Client: How does a nanobody cover a site where aromatic rings mingle with histidines and charged groups, burying the greasy parts without stranding the polar ones? My target is a DUF1653 domain-containing protein.

Target: MSPTKFKPGDKVRCVGSRGYLFTTGKVYVVEKYIPETHHEHFTWPDYVSVVDDAGRRVECHASRFVRA

Starting nanobody: EVQLVESGGGLVQPGRSLTLSCAASGFTFFSSIMGWYRQAPGKQRELVALIDDLLTFYADSVKGRFTISRDNAKNSIYLQMNSLRPEDTALYYCAKLRLGYSSGSGSVSYYWGQGTQVTVSS

Predicted starting complex, target first:
């Protein structure tokens, strides 16, 4: 069993653009997926890396996307 | 190149407050995971607080006394330290975290600033 929600190359649709140059409803391509990370006394949620509407590579919570 | 420059440390009496600042450059700031760590003499560096675009996290020893914040316009994070205690004495480091994933395992690596000294003493 794999805990990975997404993988590089997946097409995903933005469902939460607040604070980012994303367009809700637009499809993006996952460049990296980072599953939950256990660090000391906390677990950090999963992240994805995508290219935003300005052409910049950004990392954000994976929860901002669903599989397109 | 990632650069992190801390400021605001000093010598204060117990019960007083300080605000630490960290100015960042060389990376996309608003989407970054950043935080504060501290290291007292003879001890390991320990997490104080973390912040990203949605979440904050605090070590149990500082909850209710310390507040991390972010100002994207100034590419800066801050640590408001209230009700300071002698055990808060340490070199405080700004950090940028880089999350990685390889071979089915997540990992954390760090970029560190030079640190700013906080000394809480009568």
């Amino acid at each position: 069993m794999s805990p990975t929600k997404f993988k590089p190359g997946d097409k995903v649709r933005c469902v939460g653009s607040r604070g980012y140059l994303f367009t809700t409803g637009k499809v993006y391509v996952v460049e990296k997926y980072i599953p939950e990370t256990h660090h000391e006394h906390f677990t950090w949620p999963d992240y994805v890396s995508v290219v935003d509407d300005a052409g910049r590579r950004v990392e954000c919570h994976a929860s901002r996307f669903v599989r397109a | 190149e990632v650069q992190l420059v801390e400021s605001g440390g000093g010598l204060v009496q117990p019960g007083r407050s300080l605000t630490l600042s960290c100015a960042a450059s060389g990376f996309t700031f608003f989407s970054s995971i950043m935080g504060w760590y501290r290291q007292a003499p003879g001890k390991q560096r320990e997490l104080v607080a973390l912040i990203d675009d949605l979440l904050t996290f605090y070590a149990d020893s500082v909850k209710g006394r310390f507040t991390i914040s972010r100002d994207n316009a100034k590419n800066s994070i801050y640590l408001q330290m209230n009700s300071l205690r002698p055990e808060d004495t340490a070199l405080y480091y700004c950090a940028k975290l880089r999350l990685g994933y390889s071979s089915g395992s997540g990992s954390v690596s760090y970029y560190w600033g030079q640190g700013t000294q906080v000394t809480v003493s009568s």

Consultant: All structures and binding effects here are computed, with nothing measured in a laboratory. Numbering runs sequentially along each chain, without an antibody scheme. Replaced residues are the binder's, and their contact partners are the target's.

Client: What about phenylalanine 30 to tyrosine in CDR1, with phenylalanine 57 to tyrosine in CDR2?

Consultant: Phe30 touches Tyr20 and Arg56, and Phe57 touches Phe42. The pair is expected to help and is kept. Tyr57 retains Phe42, while Tyr30 meets Gly19, Tyr20 and Val58 and hydrogen-bonds to the target's Asp52. That may outweigh binder Asp53's lost bond to Tyr20.

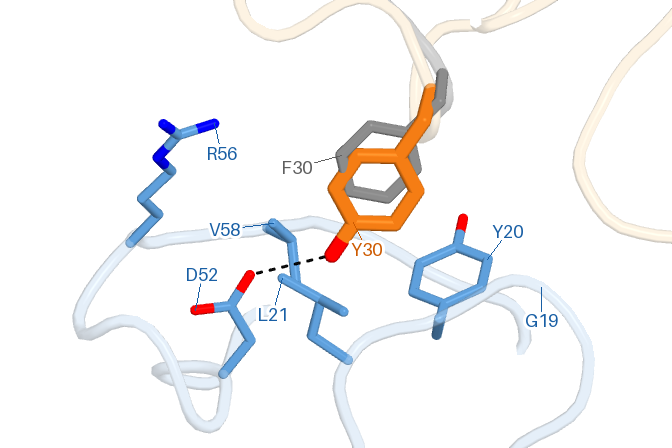
Phenylalanine 30 to tyrosine near Tyr20, Asp52 and Val58, with the old side chain gray, the new orange and target residues blue. Throughout, dashed lines are the polar contacts of just the one model drawn; the text counts only contacts that most of the models share.

Client: And serine 31 to tyrosine with aspartate 52 to tryptophan?

Consultant: Ser31 lies against Tyr20 and Val58; binder Asp52 touches Trp44 and hydrogen-bonds to Tyr47 and His61. This candidate is expected to hurt. No reliable pose emerges, perhaps because two large rings displace small polar groups.

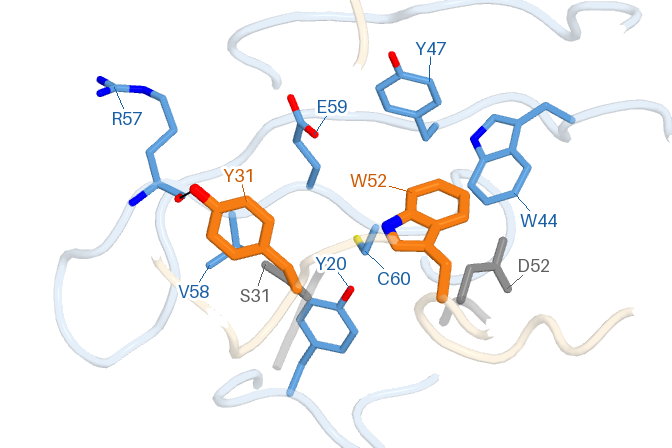
Serine 31 to tyrosine and aspartate 52 to tryptophan, near target Tyr20, Trp44 and Tyr47.

Client: In CDR3, glycine 106 to asparagine and tyrosine 110 to phenylalanine?

Consultant: Gly106 grazes Thr37, and Tyr110 hydrogen-bonds to His39 and Glu40. These are expected to help greatly, and both carry forward. Asn106 bonds to Thr37 and the backbone of Pro35 and Glu36, plausibly anchoring CDR3. Phe110 rests against His39, which gains a hydrogen bond from binder framework Tyr37. Either replacement could contribute.

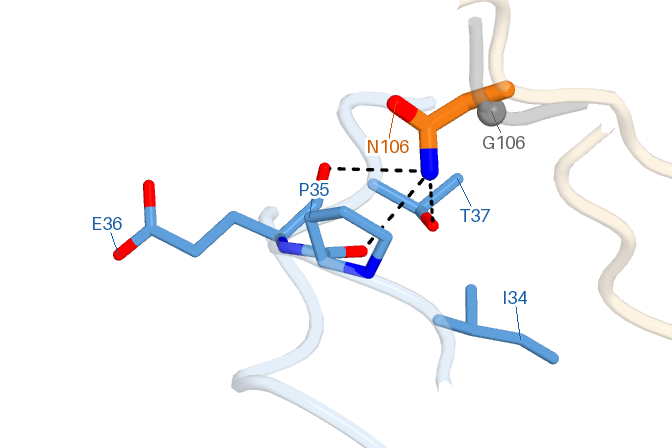
Glycine 106 to asparagine, beside target Pro35, Glu36 and Thr37.

Client: Leucine 50 to tyrosine with leucine 99 to tryptophan?

Consultant: Leu50 in CDR2 covers Phe42 and Trp44; Leu99 in CDR3 nestles among Ile34, Thr37, Trp44 and Tyr47. Against the best design so far, this is expected to hurt badly. Tyr50 keeps its partners, Trp99 trades Thr37 for Glu59, and binder Tyr37 loses its bond. Extra bulk may shift the interface.

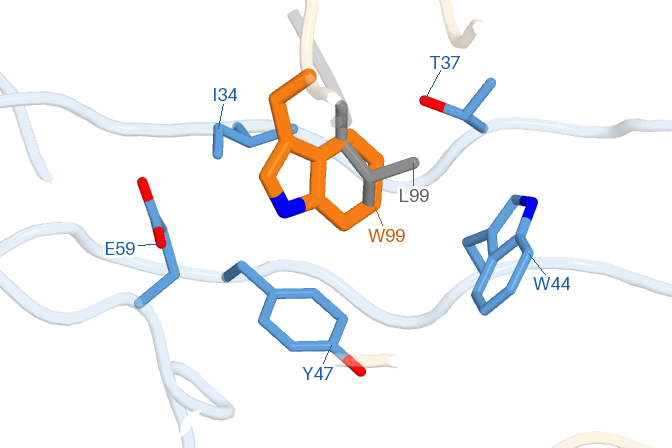
Leucine 99 to tryptophan, among target Ile34, Trp44 and Tyr47.

Client: Suppose leucine 99 to tryptophan comes with aspartate 53 to valine?

Consultant: Leu99 occupies that same cluster, while Asp53 touches Tyr20 and forms a salt bridge with Arg64. The combination is expected to hurt severely. Val53 reaches Gly19 and Tyr20 but cannot pair with arginine, and Trp99 loses Thr37 and Trp44. Both losses probably matter.

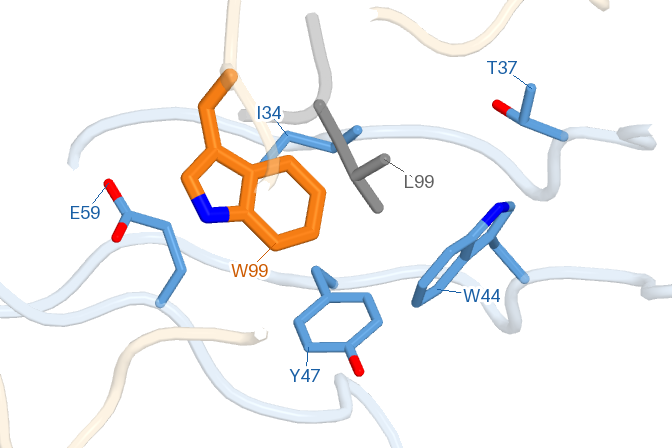
Leucine 99 to tryptophan, with target Thr37, Trp44 and Glu59.

Client: Leucine 99 to glycine and tyrosine 101 to tryptophan?

Consultant: Leu99 shares Ile34 with Tyr101, which also touches Pro35. This is expected to hurt considerably. The binder has no dependable placement; glycine presumably leaves a hydrophobic gap.

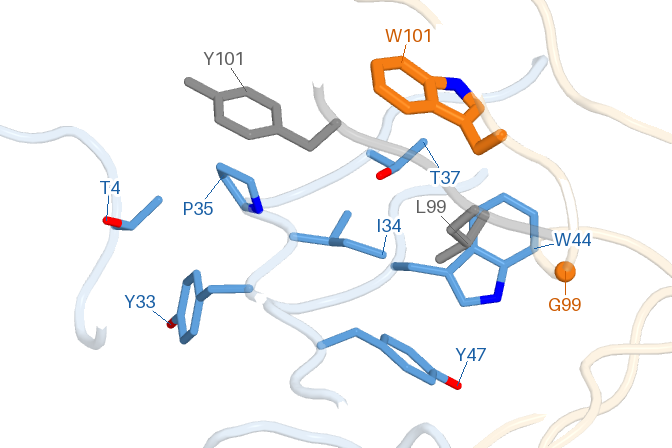
Leucine 99 to glycine and tyrosine 101 to tryptophan, overlaid on the earlier pose near target Ile34 and Pro35.

Client: How about isoleucine 33 to proline with leucine 97 to asparagine?

Consultant: Ile33 in CDR1 and Leu97 in CDR3 both contact Trp44, and Ile33 also meets Tyr47. Replacing them is expected to hurt greatly. The pose is uncertain, but proline may distort the backbone, and asparagine is probably too polar here.

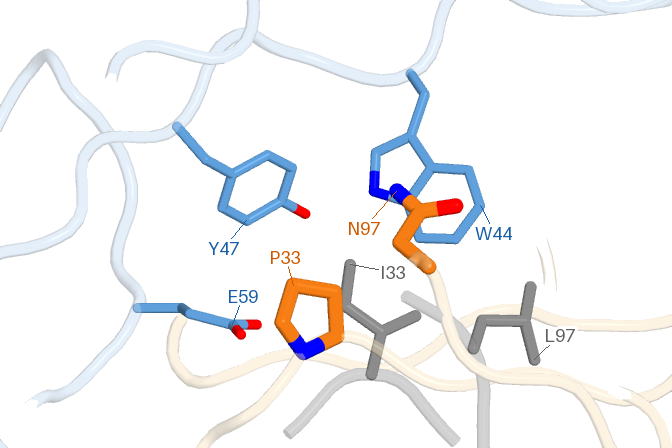
Isoleucine 33 to proline and leucine 97 to asparagine, near target Trp44 and Tyr47.

Client: Threonine 28 to glutamate, plus tyrosine 57 to alanine?

Consultant: Thr28 in CDR1 touches Arg56; Tyr57 lies against His41 and Phe42. Together the replacements are expected to hurt substantially. Glu28 gains a salt bridge with Arg56, but Ala57 loses His41, and binder Leu50 loses Phe42. The charge pair may not repay the missing ring.

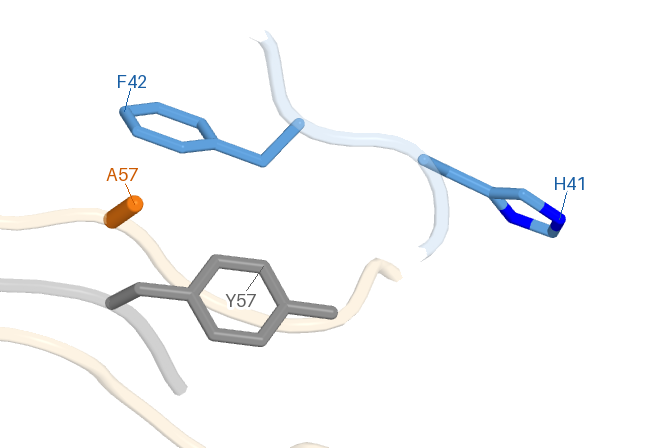
Tyrosine 57 to alanine, beside target His41 and Phe42.

Client: Leucine 99 to phenylalanine with asparagine 106 to tyrosine?

Consultant: Leu99 sits in its hydrophobic cluster, and Asn106 bonds along Pro35 to Thr37. This candidate is expected to hurt badly. It yields no trustworthy pose, possibly because rigid rings fit neither spot.

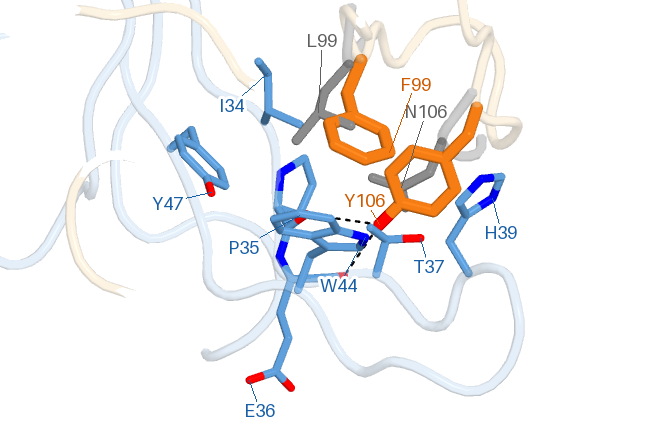
Leucine 99 to phenylalanine and asparagine 106 to tyrosine, near target Ile34, Thr37 and Trp44.

Client: What of asparagine 106 to glycine and valine 108 to leucine?

Consultant: Asn106 makes those bonds, while Val108 only brushes Thr37, His39 and Trp44. The pair is expected to hurt greatly. Leu108 settles against Thr37 and His39, but Gly106 manages just a backbone bond to Glu36, suggesting the amide is missed.

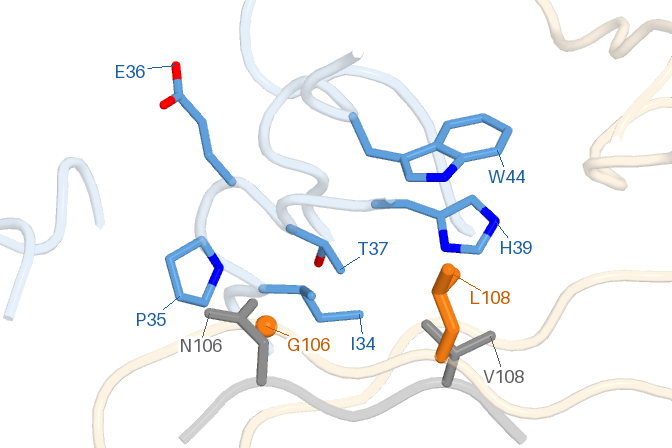
Asparagine 106 to glycine and valine 108 to leucine, near target Glu36, Thr37 and His39.

Client: Tyrosine 30 to isoleucine with aspartate 52 to tyrosine?

Consultant: Tyr30 touches Gly19, Tyr20 and Val58, bonding to the target's Asp52 and Leu21 backbone; binder Asp52 bonds to Tyr47 and His61. Changing both is expected to hurt severely. No convincing complex appears, perhaps because both polar networks are disrupted.

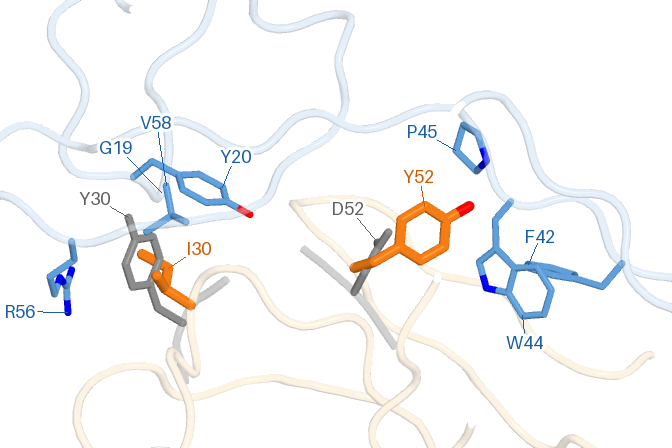
Tyrosine 30 to isoleucine and aspartate 52 to tyrosine, near target Tyr20 and Trp44.

Client: Serine 31 to tyrosine alongside valine 108 to threonine?

Consultant: Ser31 contacts Tyr20 and Val58, and Val108 skims Thr37, His39 and Trp44. This is expected to hurt a great deal. Placement is unreliable, so crowding at position 31 is only a guess.

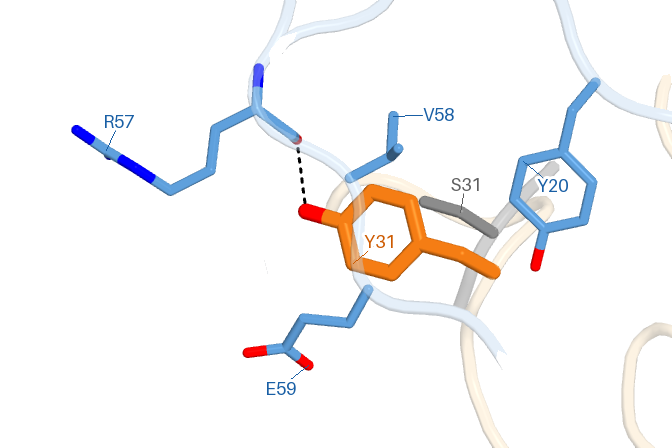
Serine 31 to tyrosine, beside target Tyr20 and Val58.

Client: Tyrosine 30 to phenylalanine and serine 31 to lysine?

Consultant: Both old residues touch Tyr20 and Val58, and Tyr30 adds its hydrogen bonds. The replacements are expected to hurt markedly. Phe30 keeps only Tyr20, while Lys31 meets Gly19 and Tyr20. The missing hydroxyl, the long lysine or both may be responsible.

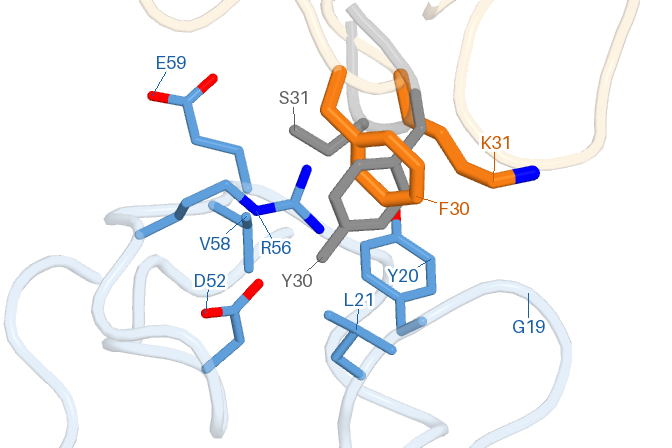
Tyrosine 30 to phenylalanine and serine 31 to lysine, near target Gly19, Tyr20 and Val58.

Client: Leucine 55 to isoleucine with asparagine 106 to glycine?

Consultant: Leu55 in CDR2 touches Phe42, Pro45 and His61; Asn106 holds Pro35 to Thr37. This candidate is expected to hurt badly. Ile55 keeps the same partners, whereas Gly106 makes no hydrogen bonds, again pointing toward the amide without isolating it.

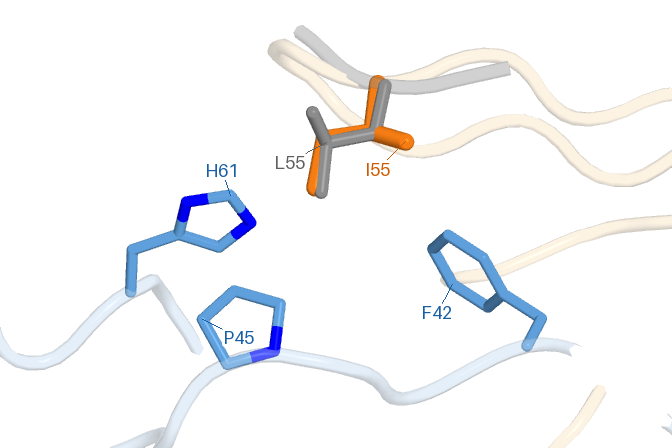
Leucine 55 to isoleucine, among target Phe42, Pro45 and His61.

Client: Serine 31 to glycine with valine 108 to isoleucine?

Consultant: Ser31 meets Tyr20 and Val58, while Val108 scarcely reaches Thr37, His39 and Trp44. The pair is expected to help, giving a new best design so far. Ile108 fits against Thr37 and His39, Gly31 makes little contact, and binder Tyr30 exchanges its earlier hydrogen bonds for one to Arg18's backbone. Better filling or a freer CDR1 could explain it.

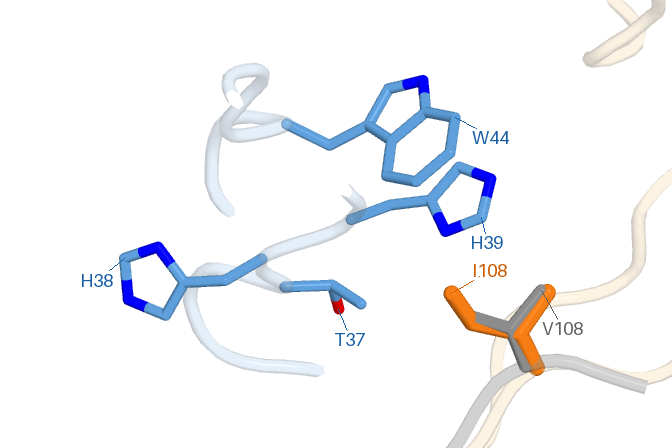
Valine 108 to isoleucine, beside target Thr37 and His39.

Client: Aspartate 53 to serine and phenylalanine 110 to leucine?

Consultant: Asp53 pairs with Arg64, and Phe110 now only grazes His39. These replacements are expected to hurt greatly. Ser53 touches Tyr20, and Leu110 finds no lasting partner. The lost salt bridge is a likely cost, as with valine.

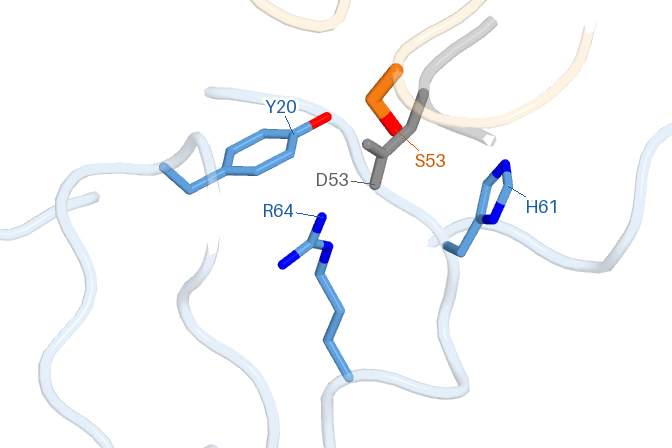
Aspartate 53 to serine, near target Tyr20, His61 and Arg64.

Client: Glycine 31 to tyrosine with leucine 54 to serine?

Consultant: Gly31 lightly touches Tyr20 and Tyr47, as Leu54 does His61. This is expected to hurt substantially. Ser54 stays marginal and Tyr31 leans on Tyr20, while binder Tyr30 loses Arg18 and Gly19, suggesting the new ring displaces its neighbor.

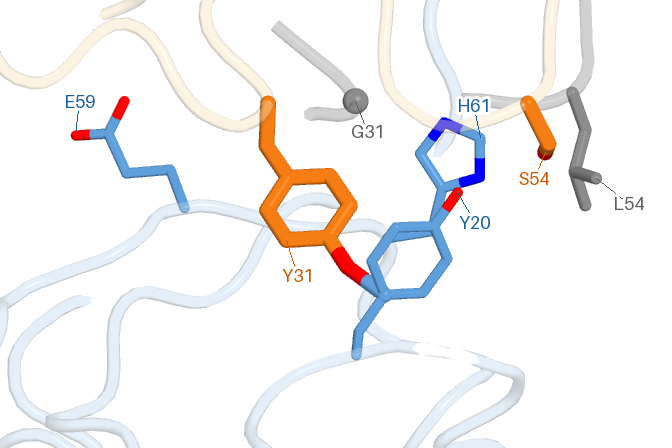
Glycine 31 to tyrosine and leucine 54 to serine, near target Tyr20 and His61.

Client: Which design comes out best overall?

Consultant: The one carrying Tyr30, Gly31, Tyr57, Asn106, Ile108 and Phe110. Together these are expected to help greatly relative to the start, and the interface is confidently predicted.

Its sequence: EVQLVESGGGLVQPGRSLTLSCAASGFTFYGSIMGWYRQAPGKQRELVALIDDLLTYYADSVKGRFTISRDNAKNSIYLQMNSLRPEDTALYYCAKLRLGYSSGSNSISFYWGQGTQVTVSS

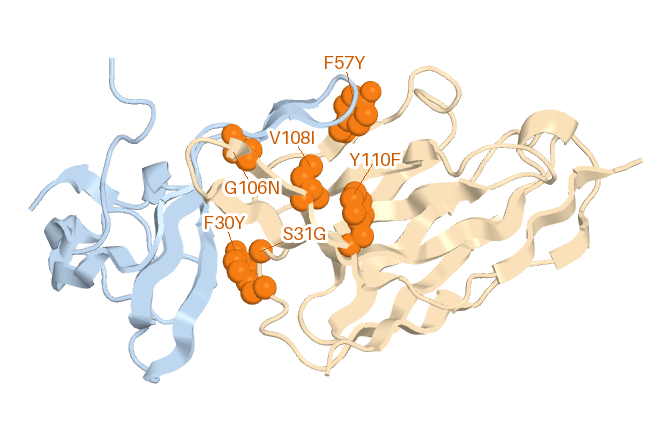
The final complex, target pale blue and binder pale orange, with side chains that differ from the start as orange spheres.

Client: So what does this target want from a binder?

Consultant: Since replacements come in pairs, individual preferences are inferences. The predictions favor aliphatic side chains at binder positions 33, 50, 97 and 99 around target Trp44, with Leu55 and an aromatic residue at 57 against target Phe42, and Ile108 against Thr37 and His39. Around that core they favor matched polar groups: binder Tyr30 for Arg18's backbone, Asp52 for Tyr47 and His61, Asp53 for Arg64, and Asn106 for Pro35 through Thr37.

They also favor keeping binder position 31 small, and avoiding rings at 52 or 99, glycine at 99 or 106, and loss of the charge at 53.